Biochemist: The target is an ASCH domain-containing protein from Bacillota: MQHIMRLNPSPFAMIENREKTIELRLNDEKRRLVNIGDEITFINTEDNRKTLKTEIVNIYKFKSFEELYAVLPLLKCGYTKEDVKTATPEDMLAYYSAKQQEKYGVLGIEIKVIS

The starting minibinder is: LGRYLRLVSDLLDIMAYKSREMKKNVAALKSGKISDKEAKEAIKDIIEDSKDIANQAKYVKKYIKLYENAVEAIKQGREPNLQ

Structural biologist: Every structure and effect on binding here is a model's prediction, not a measurement.

Biochemist: What happens with Arg3Asn, Arg6Val, Tyr17Gln and Tyr63Asn in the binder?

Structural biologist: Position 63 is in helix 2, the others in helix 1, and their contacts are unknown because the starting design isn't reliably placed. The mutant ranks lower. Its placement is also uncertain, so contacts can't explain why.

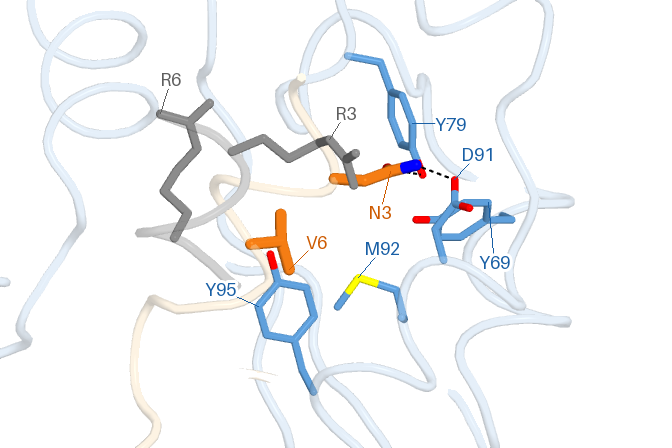
Arg3Asn and Arg6Val near target Tyr79, Asp91 and Tyr95, with the old binder overlaid on the new pose (old side chains gray, new orange, target blue). Only one of the repeated predictions is pictured each time, with dashes for its possible hydrogen bonds; only those that persist from model to model count as bonds in the text.

Biochemist: And Ile14Phe?

Structural biologist: Ile14, in helix 1, has no assignable partner. This mutant is predicted to bind far more tightly and becomes the best design so far. Phe14 rests against target Tyr95, and that aromatic pairing probably helps settle the binder in one position.

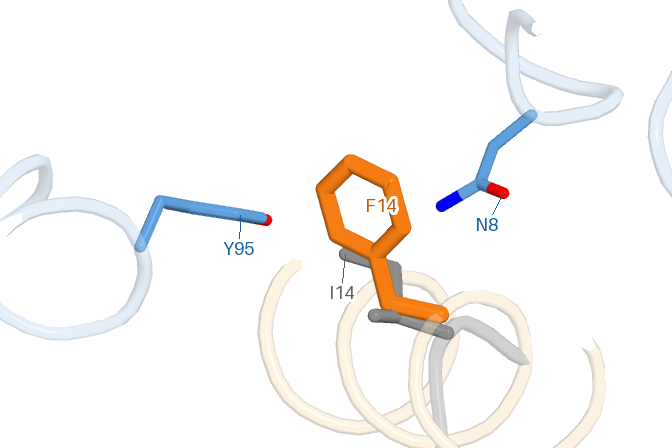
Ile14Phe with target Asn8 and Tyr95.

Biochemist: What about Gln56Leu?

Structural biologist: Gln56, in helix 2, grazes target Ala94. The ranking hardly moves, so glutamine stays. Leucine reaches target Tyr95, apparently for no net gain.

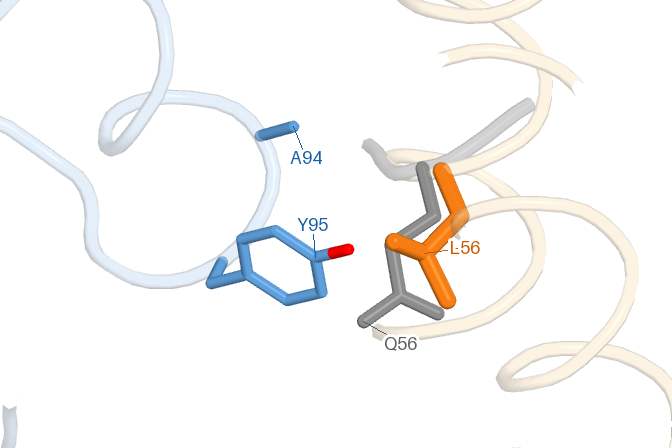
Gln56Leu with target Ala94 and Tyr95.

Biochemist: Arg3Tyr, Arg6Lys, Arg20Ala and Tyr63Ala together?

Structural biologist: Arg3 hydrogen-bonds to target Asp83 and Thr86 and forms a salt bridge with Asp91, while binder Arg6 pairs with target Glu82 and Asp83. Arg20 hydrogen-bonds to the target's Thr45 backbone, and Tyr63 to its Asp91. The mutant ranks far worse and has no dependable placement. Disturbing so many polar links at once is the likely cause.

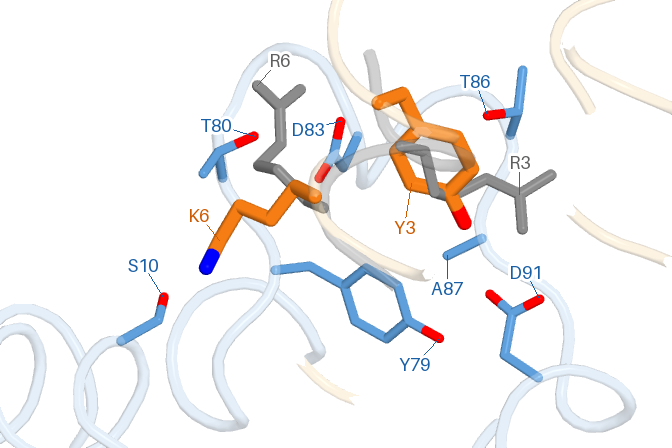
Arg3Tyr and Arg6Lys overlaid on the earlier design's pose, near target Asp83, Thr86 and Asp91.

Biochemist: How does Gly2Arg fare?

Structural biologist: Gly2, early in helix 1, just brushes target Asp83. The substitution is computed to be unfavorable. Arginine finds no lasting partner despite the nearby acid, and the contacts leave the drop unexplained.

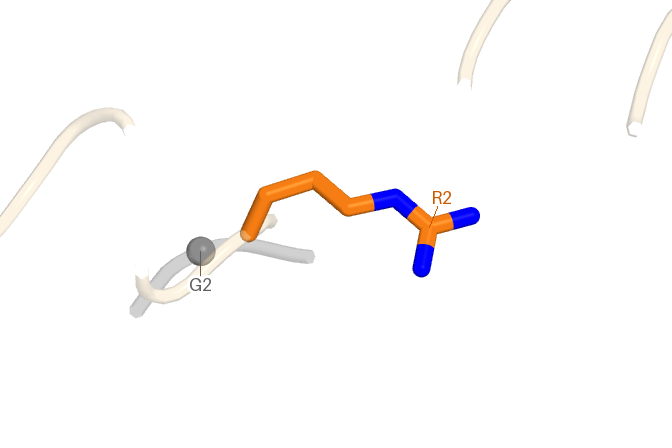
Gly2Arg, with no target residue close enough to draw.

Biochemist: And Arg3His?

Structural biologist: Arg3 engages target Asp83, Thr86 and Asp91. The mutant ranks about the same, so arginine remains. Histidine still lies against Asp83 and hydrogen-bonds to Thr86. The Asp91 salt bridge goes, perhaps offset by a new one between binder Lys62 and target Glu90.

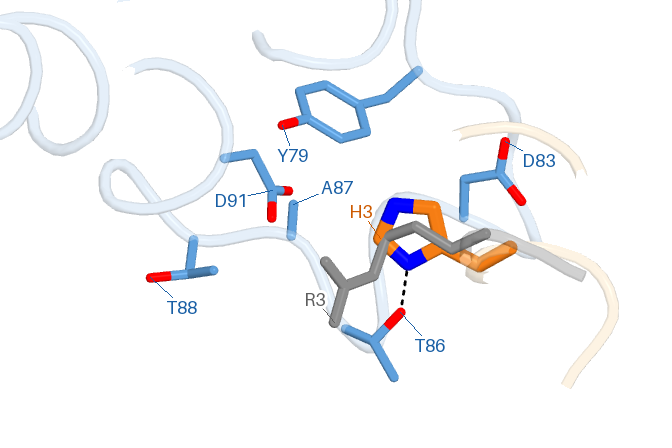
Arg3His with target Asp83, Thr86 and Asp91.

Biochemist: What does Tyr63Lys do?

Structural biologist: Tyr63 hydrogen-bonds to target Asp91. With lysine, the design is predicted to bind more weakly, and its position becomes uncertain. A flexible positive side chain apparently can't replace a hydroxyl held on a rigid ring.

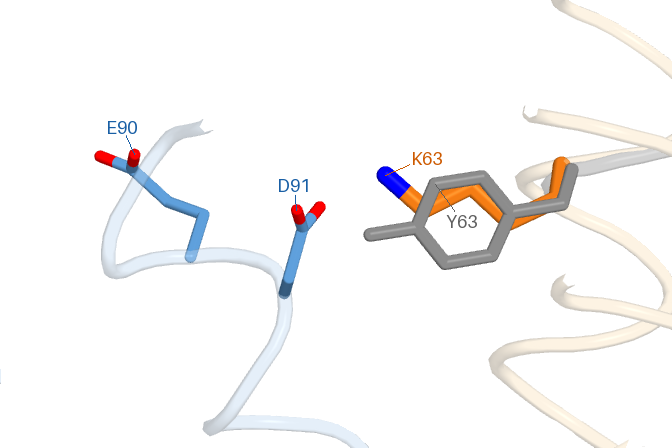
Tyr63Lys with target Glu90 and Asp91.

Biochemist: And the charge reversal Lys65Glu?

Structural biologist: Lys65, in helix 2, has no regular target partner. The ranking is essentially unchanged, and lysine stays. Glutamate has no partner either, which probably explains the tolerance.

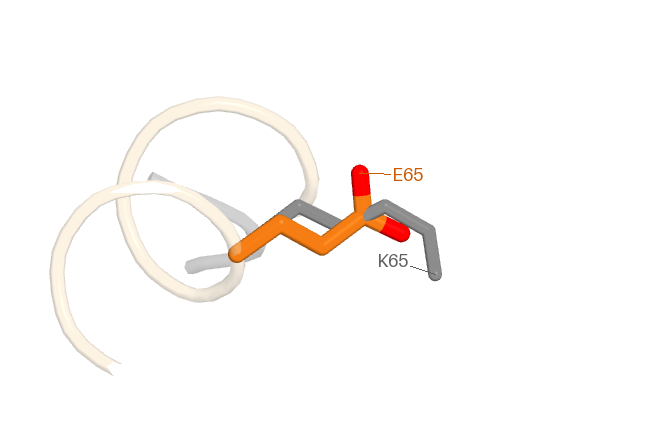
Lys65Glu, with no target residue within drawing range.

Biochemist: What about Tyr17Asn?

Structural biologist: Tyr17 lies against target Arg6 and Thr45. The mutant ranks far lower and no longer docks reliably. Small, polar asparagine probably can't cover the surface that the ring does.

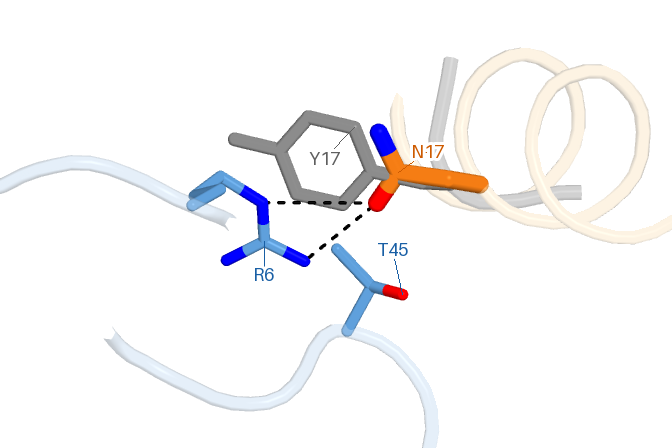
Tyr17Asn with target Arg6 and Thr45.

Biochemist: And Leu11Phe?

Structural biologist: Leu11, in helix 1, contacts target Ala94 and Tyr95. The substitution is computed to be favorable and joins Phe14 in the best design so far. Phe11 keeps the same partners, plausibly covering them more fully, and binder Arg6 now leans on target Asp83.

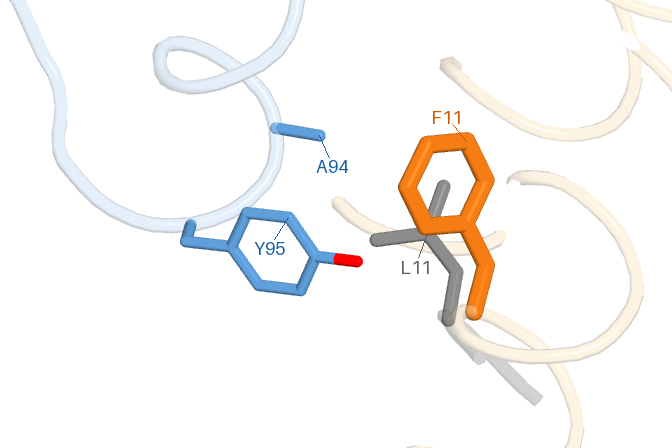
Leu11Phe with target Ala94 and Tyr95.

Biochemist: How about Leu7Phe, Tyr17Ser, Arg20Asn and Tyr59Leu?

Structural biologist: In helix 1, Leu7 touches target Asp91, Tyr17 target Arg6 and Thr45, and Arg20 that threonine's backbone. Tyr59, in helix 2, covers target Leu93 and Ala94. This mutant is predicted to bind far more weakly, with no trustworthy placement. Losing the Tyr17 ring is a suspect, given Tyr17Asn, but the other substitutions may contribute.

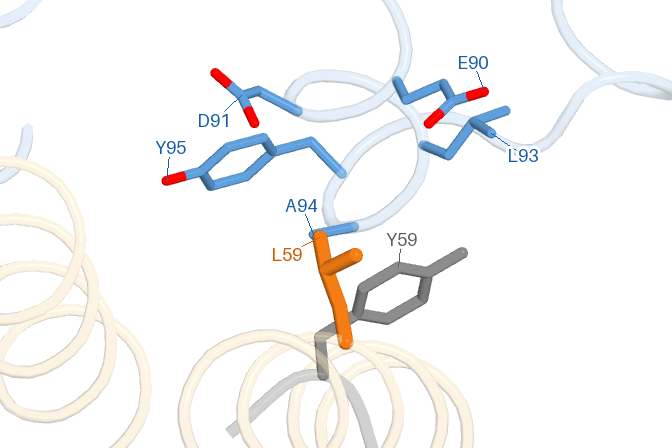
Tyr59Leu overlaid on the earlier design's pose, near target Leu93 and Ala94.

Biochemist: And Leu7Phe with Asp10Asn, Phe11Val and Tyr17Trp?

Structural biologist: Asp10, also in helix 1, hydrogen-bonds to target Asn8 and Tyr95, and the others have the partners just described. The combination ranks far worse. Phe7 and Trp17 keep their neighbors, but Asn10 retains only a backbone hydrogen bond to Asn8, and Val11 scarcely reaches target Ala94 and Tyr95. A looser fit around Tyr95 may be responsible, though no substitution is isolated.

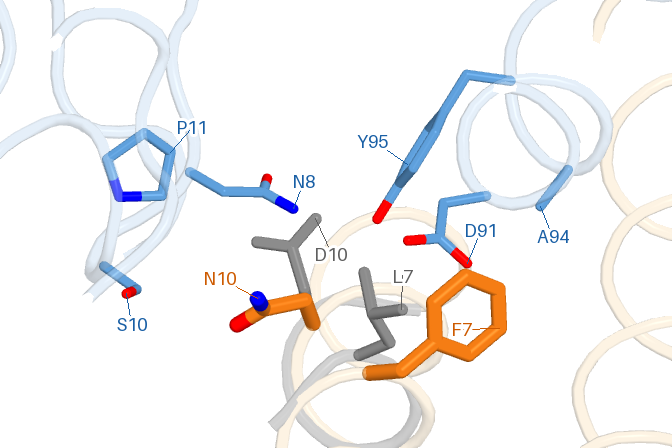
Asp10Asn and Leu7Phe with target Asn8, Asp91 and Tyr95.

Biochemist: What of Asp10Phe, Phe14Asp, Ile46Met and Leu82Asn?

Structural biologist: Asp10 bonds to target Asn8 and Tyr95, while Phe14 at this stage only skims Asn8. Ile46, in helix 2, has no consistent partner, and Leu82, in the terminal loop, grazes target Thr86. The mutant ranks lower. Phe10 meets target Ser10, Asp14 takes up Asn8 and Tyr95, and Met46 and Asn82 make no stable contact. The acid and ring may not be interchangeable, although the other substitutions cloud that inference.

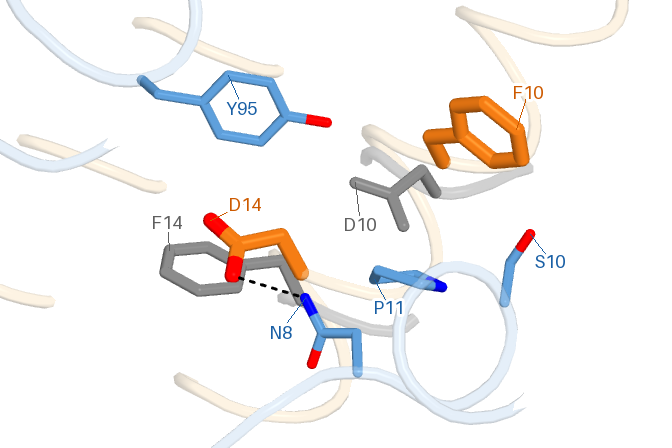
Asp10Phe and Phe14Asp with target Asn8, Ser10 and Tyr95.

Biochemist: And Gln56Asn?

Structural biologist: Gln56 now hydrogen-bonds to the backbone of target Ala94. Shortening it is computed to be unfavorable. Asparagine keeps that bond, but binder Asp10 loses its hold on target Asn8, suggesting that the binder shifts to accommodate the shorter reach.

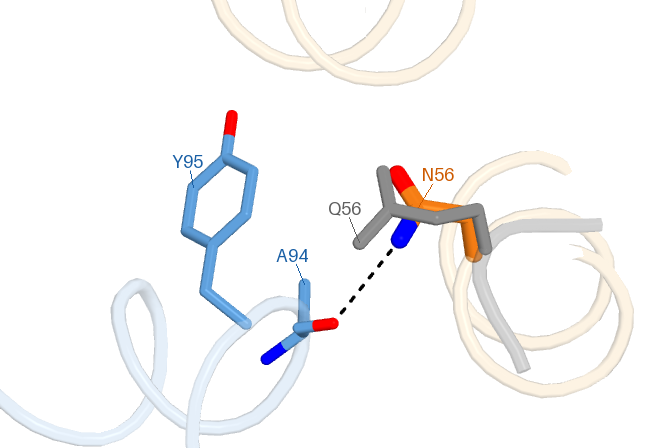
Gln56Asn with target Ala94 and Tyr95.

Biochemist: What does Arg3Tyr do alone?

Structural biologist: Arg3 sits among target Tyr79, Asp83 and Thr86, bridging to Asp91. The mutant ranks worse. Tyrosine trades the salt bridge for a hydrogen bond, while binder Arg6 loses target Glu82 and Asp10 loses a bond to target Asn8. Since histidine is tolerated without the Asp91 bridge, tyrosine's bulk may matter more than the lost charge.

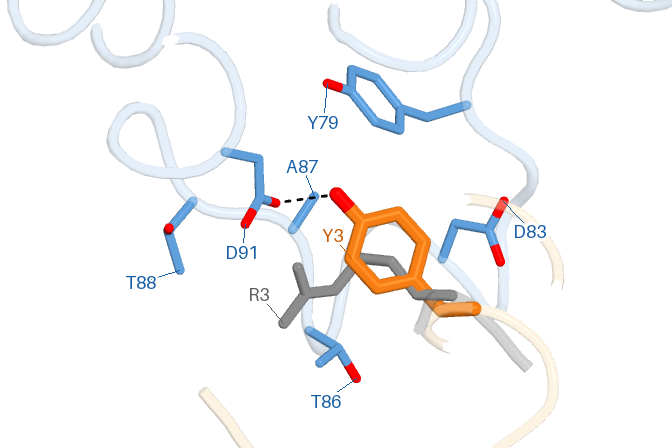
Arg3Tyr with target Tyr79, Asp83, Thr86 and Asp91.

Biochemist: And Tyr4Leu, Ile47Glu, Gln56His and Glu68Lys?

Structural biologist: Gln56 bonds to the target's Ala94 backbone, whereas Tyr4 in helix 1 and Ile47 and Glu68 in helix 2 have no persistent partners. The mutant ranks higher, and all four substitutions are kept. His56 preserves the bond and adds packing against target Ala94 and Tyr95, while the other three stay off the interface. Phe14 regains Tyr95 and binder Gln83 engages target Thr86 and Thr88, though Asp10 loses its hydrogen bonds to target Asn8. Histidine's mix of bonding and packing is a plausible reason, but it can't be credited alone.

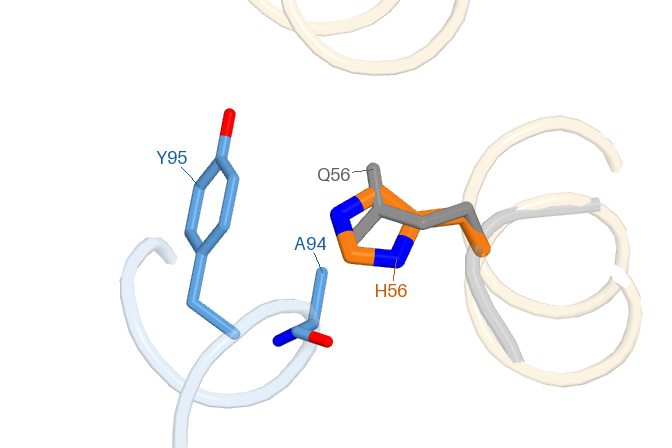
Gln56His with target Ala94 and Tyr95.

Biochemist: Which design is best overall?

Structural biologist: That one, carrying Tyr4Leu, Leu11Phe, Ile14Phe, Ile47Glu, Gln56His and Glu68Lys. It ranks far better than the start and has a confidently predicted interface: LGRLLRLVSDFLDFMAYKSREMKKNVAALKSGKISDKEAKEAIKDIEEDSKDIANHAKYVKKYIKLYKNAVEAIKQGREPNLQ

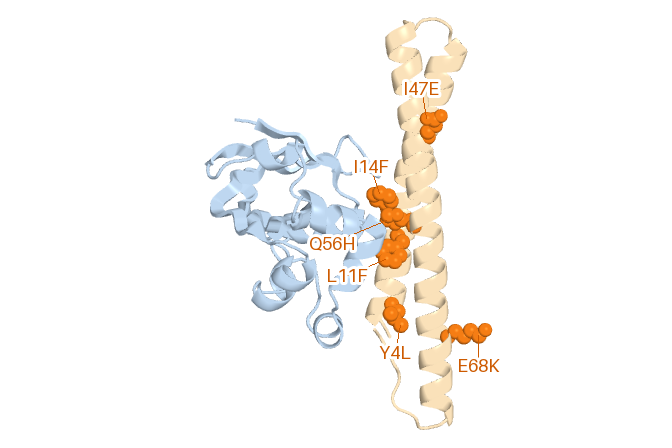
The whole final complex, with the target pale blue, the binder pale orange and side chains that differ from the start as orange spheres.

Biochemist: So what does this target want from a binder?

Structural biologist: The predictions favor aromatic rings around target Ala94 and Tyr95, most clearly binder Phe11 and Phe14, and another ring, Tyr17, against target Arg6 and Thr45. His56 and Tyr59 extend the Ala94 patch, Leu7 meets target Asp91 and Arg20 bonds to the Thr45 backbone, though their individual contributions aren't isolated.

At the target's acidic Asp83 and Asp91, the predictions favor binder Tyr63 as a hydrogen-bond donor and arginine or histidine at position 3, with binder Arg6 supplying a salt bridge. They argue against small polar residues at binder position 17, lysine at 63, tyrosine at 3, asparagine at 56 and arginine at 2.